Client: A tryptophan sits with a proline between two cysteines at this site on my target, a bacterial glutaredoxin family protein. What does a nanobody need to bind there?

The target sequence is: MSTPQLQRHRVIVFTTPTCPWCTRAKSYLRQHRIAFREVDVSRDPTAARDLVRRTGQTGVPVVEIDGKPIVGFDRARVDRALGLTGTRR

The starting nanobody is: EVQLLESGGGEVQPGGSLRLSCAASGFTFENSVMSWYRQAPGKQREWVSTISIVGRTNYAESVKGRFTISRDNAKNTLYLQMSSLRAEDTAVYYCARLLFRDRGSTRDDLYVWGQGTLVTVKP

Modelled complex:
């Protein structure tokens, strides 16, 4: 008898409305059935400030997994943080 | 060409007020998150305040209640109203455009700064 994935991660994706790589990051997480929250940094000044303070830069997406920010859609680092096996392109 | 030009700095007595302006050109101002930063002599540049595209604001604890960030999208201008000024507020104040771009592609510098305007609060 198999069970659903038992380990959950706290995943936040920092985005803007017009951001193709943000769309790709979200699609990747959905494909692997990873729940996440999306934060629009153009509308949330606290999130905008926190992103700059914590990462030293203003690029999106930033994928935060269990409190650790990953700048950009770095699939290898996302996979490692989530315990996923490698995926083909 | 993206340009940010700060003005309104000067000398003021403790407890005084100043209004800083930042004239913006070369981009769609209303779609940009804007911030003020400051740098005191011999110190690192520190964040002061941020205003979102929908007018939501936040402030560094050291200026909360004394400074008000605002924007006039029709005039492409960012403002910082400073009141109850103290000696520790002495700094060069910088307007900054926070450009949140797609990180996964080749990009220009994601941060644009003005040249700054000096505020001096006399002891």
């Amino acid at each position: 008898m198999s069970t659903p994935q038992l380990q959950r991660h706290r995943v936040i994706v920092f985005t803007t409305p017009t951001c193709p790589w943000c769309t790709r990051a979200k699609s990747y997480l959905r494909q692997h059935r990873i729940a996440f929250r999306e934060v629009d940094v153009s509308r949330d000044p606290t999130a905008a400030r926190d992103l700059v303070r914590r990462t030293g830069q203003t690029g999106v997406p930033v994928v935060e997994i269990d409190g650790k920010p990953i700048v950009g859609f770095d699939r290898a680092r996302v996979d490692r943080a989530l315990g996923l096996t490698g995926t083909r392109r | 060409e993206v340009q940010l030009l700060e003005s309104g700095g000067g000398e003021v007595q403790p407890g005084g007020s100043l209004r800083l302006s930042c004239a913006a050109s070369g981009f769609t101002f209303e779609n940009s998150v804007m911030s003020w930063y400051r740098q005191a002599p011999g110190k690192q540049r520190e964040w002061v305040s941020t205003i979102s595209i929908v007018g939501r604001t936040n402030y560094a604890e050291s200026v909360k209640g004394r400074f008000t960030i605002s924007r006039d999208n029709a005039k492409n201008t960012l403002y910082l109203q400073m009141s109850s000024l103290r000696a520790e507020d002495t700094a060069v104040y910088y307007c900054a455009r926070l450009l949140f771009r797609d990180r996964g592609s080749t990009r220009d510098d994601l941060y644009v700064w003005g040249q700054g305007t000096l505020v001096t609060v006399k002891p």

Consultant: The structures and binding effects here are all computed, and would need experiments to confirm them. Numbering runs sequentially along each chain, with no antibody scheme. The binder's CDR3 loop reaches that tryptophan, W21, and also lies along target T58 to V60, while CDR2 covers target S42 to P45. Each candidate is compared with the template, meaning the best design so far.

Client: What does R56→K do in CDR2?

Consultant: Predicted binding is unchanged. Lysine rests against target P45 as arginine does, and both offer a long chain with a positive tip. The template keeps arginine.

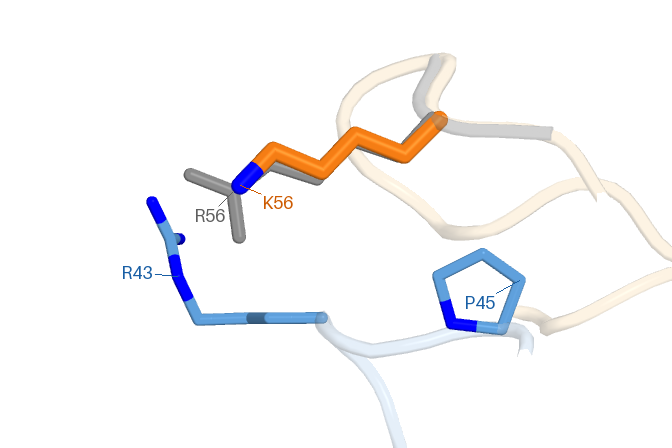
R56→K near target R43 and P45, with the old side chain gray, the new one orange and target residues blue. The close-ups each come from a single predicted structure, whose polar contacts are dashed; the description keeps to bonds found in a majority of the models.

Client: And V33→I, in CDR1?

Consultant: It leaves predicted binding about the same. Either side chain touches target S42, although binder F100 loses its contact with target L51 in this candidate. The extra carbon brings no evident benefit, so valine stays.

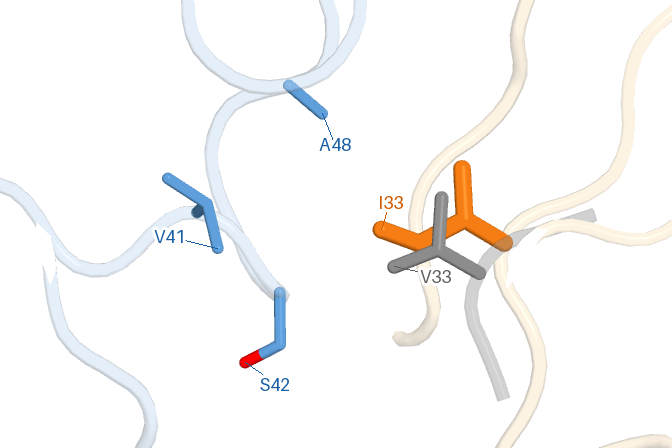
V33→I beside target V41, S42 and A48.

Client: How does F100→Y fare in CDR3?

Consultant: It is predicted to destabilize the complex. Phenylalanine sits among target T16, V41, A48, L51, T58 and V60, a largely nonpolar pocket. The tyrosine candidate cannot be placed reliably, so I can only infer that its hydroxyl is hard to accommodate there. F100 stays.

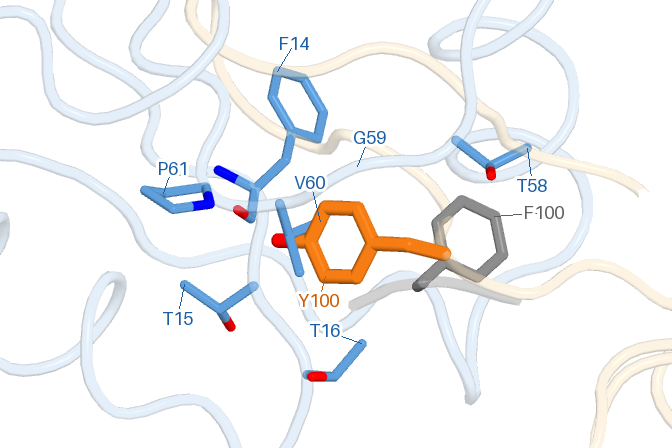
F100→Y laid onto the template's pose, with target F14, T15, T16 and T58 to P61.

Client: What about I53→D in CDR2?

Consultant: Predicted binding is reduced. Isoleucine lies against target S42 and R43, and its backbone hydrogen-bonds to that of S42. Aspartate might seem a natural partner for R43, but no dependable arrangement emerges. The nonpolar surface of isoleucine may matter more than an opposite charge, and it is retained.

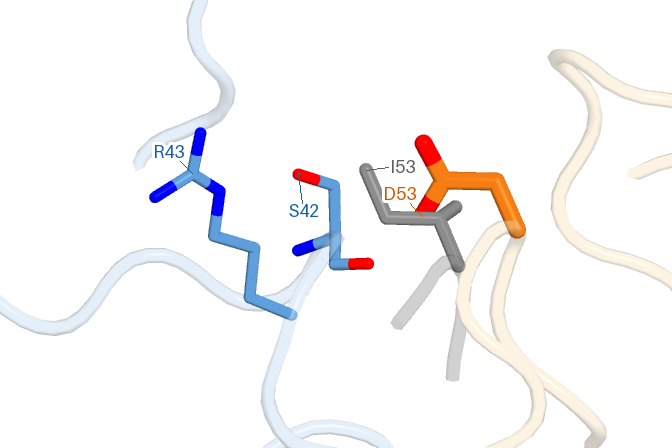
I53→D with target S42 and R43.

Client: Next door, what happens with S52→W?

Consultant: This replacement reduces predicted binding. The small serine fits against target R43, whereas with tryptophan the binder's position is uncertain. A bulky double ring probably crowds this close approach. The template keeps serine.

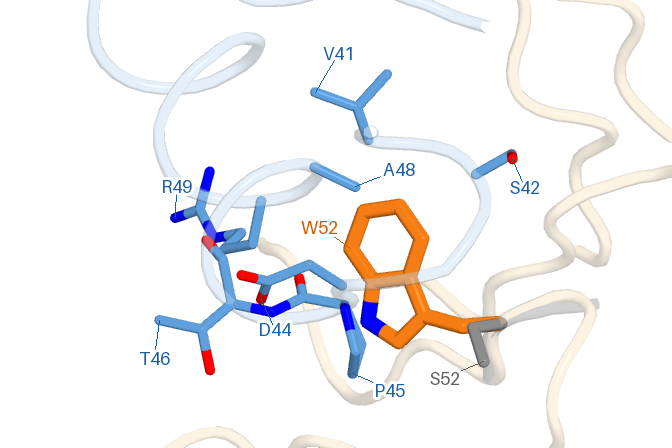
S52→W laid onto the template's pose, near target residues including S42, D44, P45 and R49.

Client: What does V33→T do?

Consultant: It is predicted to destabilize the complex, so valine remains. Valine meets target S42, while the threonine candidate has no trustworthy placement. The two side chains have nearly the same shape, which suggests that the cost comes from exchanging a methyl group for a polar hydroxyl.

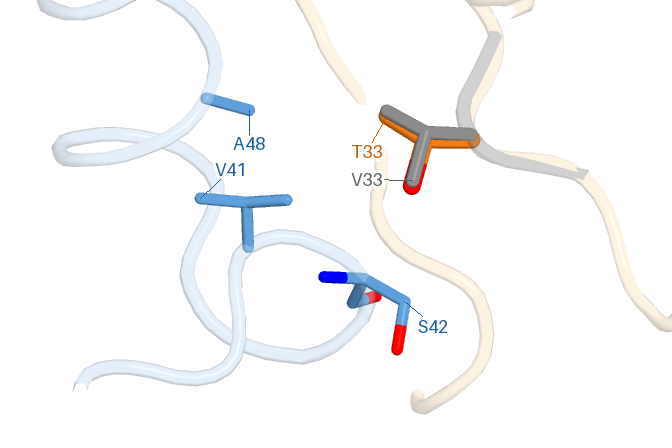
V33→T laid onto the template's pose, with target V41, S42 and A48.

Client: How about R56→W?

Consultant: Predicted binding holds steady. Tryptophan takes over arginine's contact with target P45, so a positive charge appears unnecessary here. The template stays as it is.

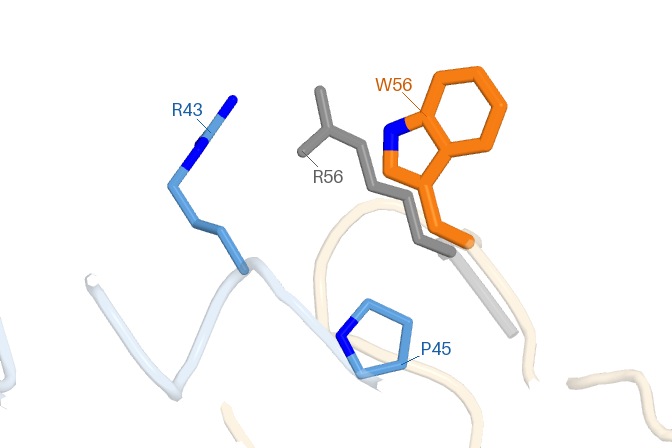
R56→W near target R43 and P45.

Client: What comes of G104→M in CDR3?

Consultant: Predicted binding is greatly improved. Glycine, with no side chain, only grazes target W21, whereas methionine lies against it. A flexible, sulfur-containing chain suits an aromatic ring, and covering that nonpolar surface is the likely source of the gain. This candidate becomes the template.

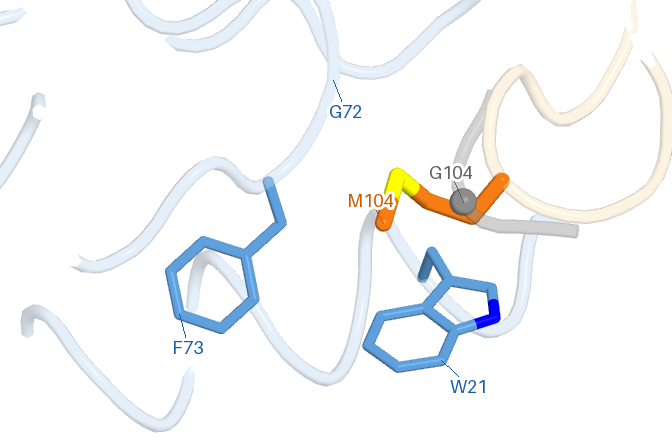
G104→M with target W21, G72 and F73.

Client: With M104 in place, what does R56→K do?

Consultant: Predicted binding is again unchanged. Both residues touch target P45, and the new methionine in CDR3 does not seem to alter what this CDR2 position needs. Arginine is kept.

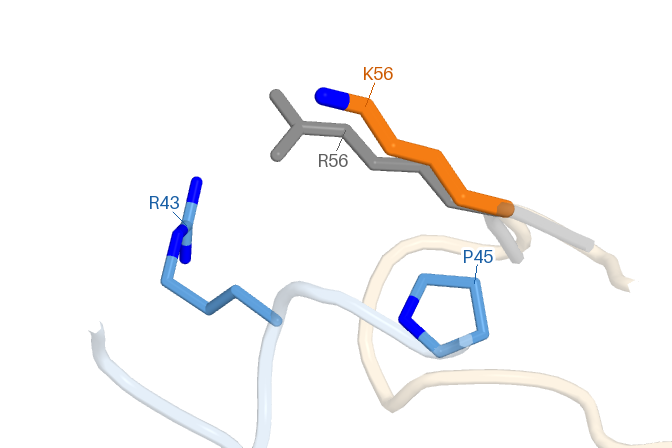
R56→K beside target R43 and P45.

Client: And Y111→I, toward the end of CDR3?

Consultant: It is predicted to stabilize the complex. In the current template tyrosine contacts target V52, while isoleucine settles against T58. Binder R103 also gains a hydrogen bond to target Q57 and loses contact with G72. The smaller branched side chain may let the loop seat better, though the local and indirect effects cannot be separated. I111 joins M104 in the template.

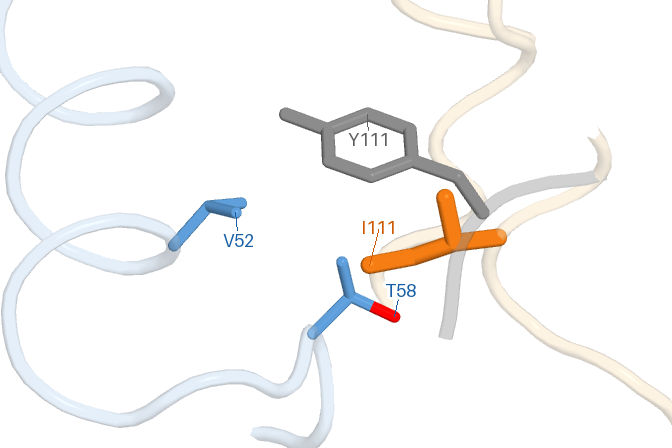
Y111→I with target V52 and T58.

Client: What is the effect of D102→I, in the same loop?

Consultant: Predicted binding is sharply reduced. Aspartate nestles against target C19, P20 and W21 and hydrogen-bonds to the W21 backbone. This is the start of a helix, where exposed backbone NH groups favor a negatively charged acceptor. Isoleucine cannot supply one, which plausibly explains why this candidate finds no reliable position. D102 stays.

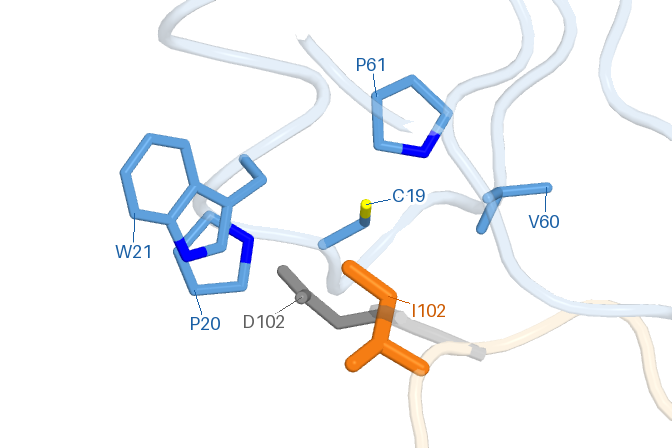
D102→I laid onto the template's pose, with target C19, P20, W21, V60 and P61.

Client: What about its neighbor, R103→I?

Consultant: Predicted binding is improved. Arginine hydrogen-bonds to target Q57 and touches G59 and V71. Isoleucine gives up Q57 and V71, lies against G59 and V60, and preserves the backbone-to-backbone hydrogen bond with V60. Compact nonpolar contact beside that bond seems worth more than arginine's longer polar reach. I103 is carried forward.

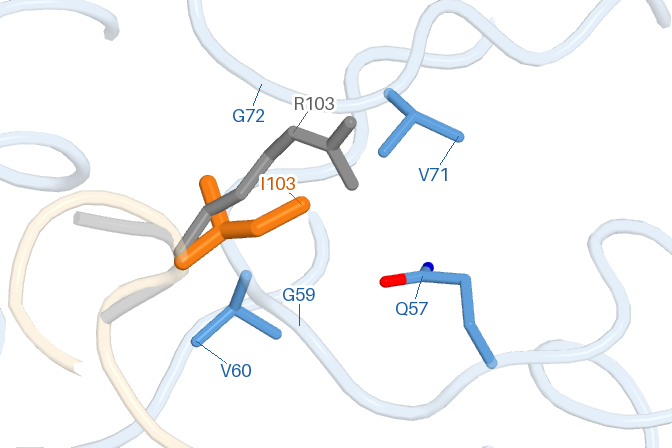
R103→I among target Q57, G59, V60, V71 and G72.

Client: Back in CDR1, how does V33→L fare?

Consultant: It reduces predicted binding, and valine is retained. Leucine still touches target S42, and binder N58 even gains a contact with target T46, so the contacts do not explain the loss. Taken with isoleucine and threonine, it suggests that position 33 prefers a side chain both nonpolar and branched next to the backbone.

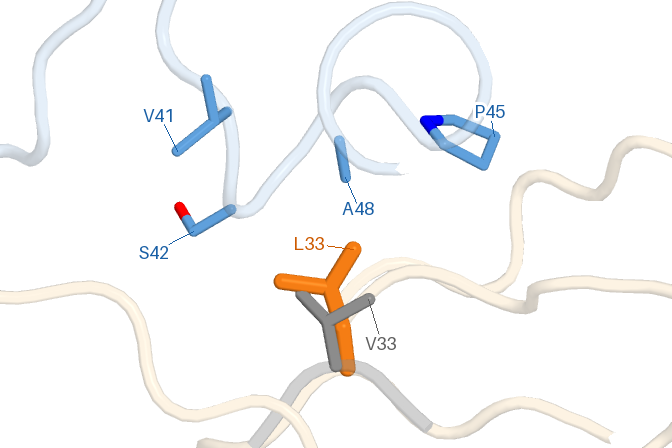
V33→L with target V41, S42, P45 and A48.

Client: What happens with I103→G?

Consultant: The replacement is predicted to destabilize the complex. Glycine keeps the backbone hydrogen bond with target V60 but loses isoleucine's side-chain contacts with G59 and V60. That points to a contribution from the side chain itself, although added loop flexibility could also cost something. I103 stays.

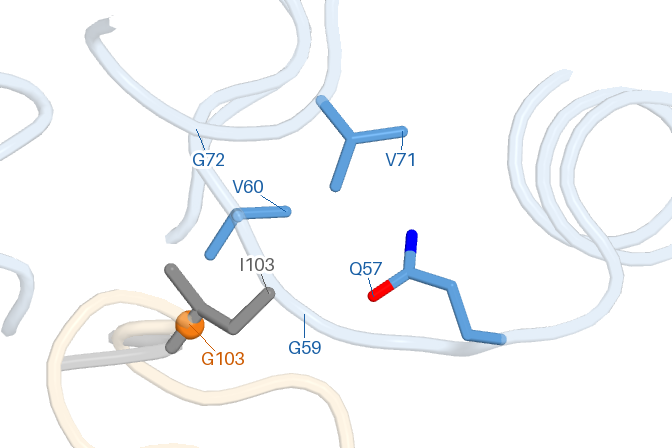
I103→G among target Q57, G59, V60, V71 and G72.

Client: And L98→K, near the start of CDR3?

Consultant: Predicted binding is greatly reduced. Leucine only brushes target V52 and T58, yet with lysine the binder's placement becomes unreliable. Such light contact hardly accounts for the size of the loss. Leucine may support the loop's shape, or lysine may bring a charge into nonpolar surroundings. The template keeps L98.

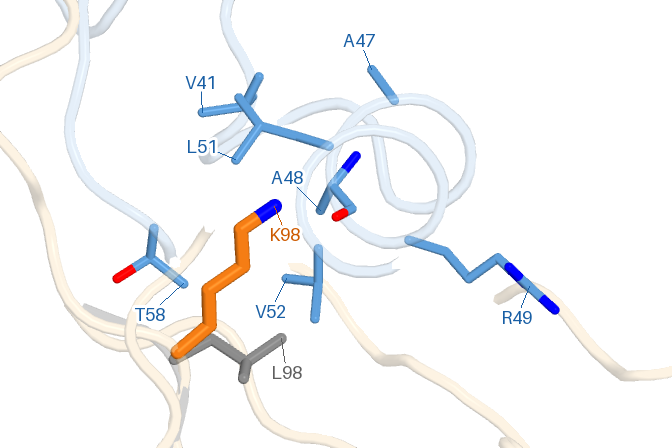
L98→K laid onto the template's pose, near target residues including A48, L51, V52 and T58.

Client: What does R56→K do now that I103 and I111 are present?

Consultant: There is no appreciable change in predicted binding. The contact with target P45 persists with either residue, and the template retains arginine.

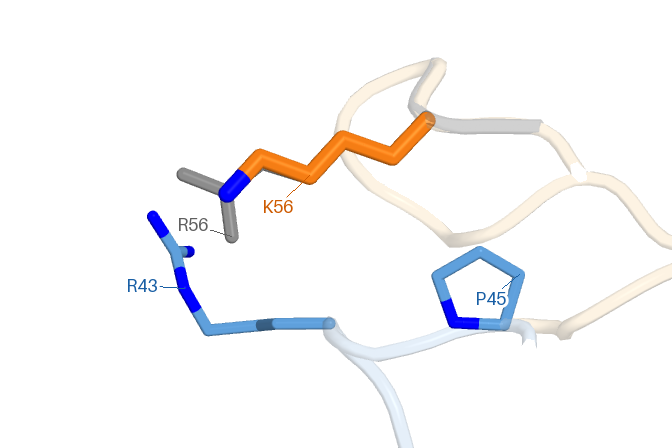
R56→K alongside target R43 and P45.

Client: How does F100→W turn out?

Consultant: It is predicted to destabilize the complex severely. In this template phenylalanine contacts target V41, A48, L51, V52 and T58. Tryptophan keeps them all and adds V60, so the contacts alone give no explanation. Since tyrosine also does worse, I infer that the pocket suits a ring of phenylalanine's size with no polar group. F100 stays.

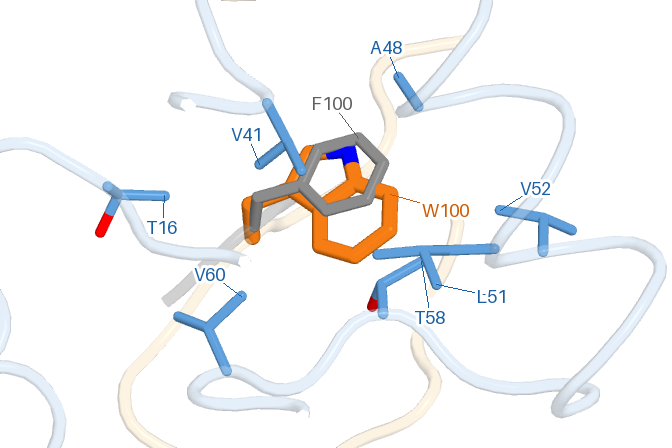
F100→W among target T16, V41, A48, L51, V52, T58 and V60.

Client: What about T57→Y in CDR2?

Consultant: Predicted binding is essentially unchanged. Threonine and tyrosine both merely skim target P45, so the larger ring appears to add little to the interface. Threonine is kept.

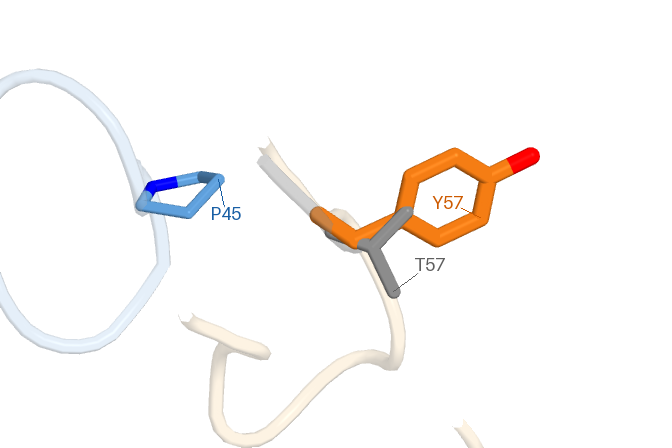
T57→Y near target P45.

Client: Which design comes out best overall?

Consultant: The one carrying G104→M, Y111→I and R103→I, all in CDR3. Its predicted binding is greatly improved over the start, and its interface is modelled with confidence.

Its sequence is: EVQLLESGGGEVQPGGSLRLSCAASGFTFENSVMSWYRQAPGKQREWVSTISIVGRTNYAESVKGRFTISRDNAKNTLYLQMSSLRAEDTAVYYCARLLFRDIMSTRDDLIVWGQGTLVTVKP

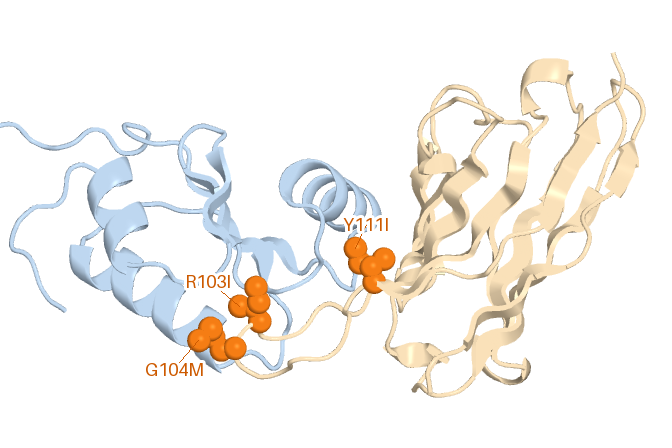
The whole final complex, with the target pale blue, the binder pale orange and the replaced binder side chains I103, M104 and I111 as orange spheres.

Client: So what does this target want from a binder?

Consultant: The predictions favor a CDR3 that combines hydrogen bonds to the target's backbone with well-fitted nonpolar side chains. The backbones of binder R101 and I103 pair with target V60, and aspartate at 102 meets the backbone of target W21. Around these anchors, they favor phenylalanine at 100 in the nonpolar pocket, methionine at 104 against target W21, isoleucine at 103 over target G59 and V60, and isoleucine at 111 against target T58.

Along target S42 and R43, they favor valine or isoleucine at binder position 33, a small serine at 52 and isoleucine at 53. Binder positions 56 and 57, near target P45, tolerate the replacements tried but gain nothing from them.

They argue against enlarging binder residues 52 or 100, putting a charge at 53 or 98, using threonine or leucine at 33, removing the side chain at 103, or making 102 nonpolar. Nonpolar surface is expected to help where it fits the target's shape and leaves the anchoring hydrogen bonds intact.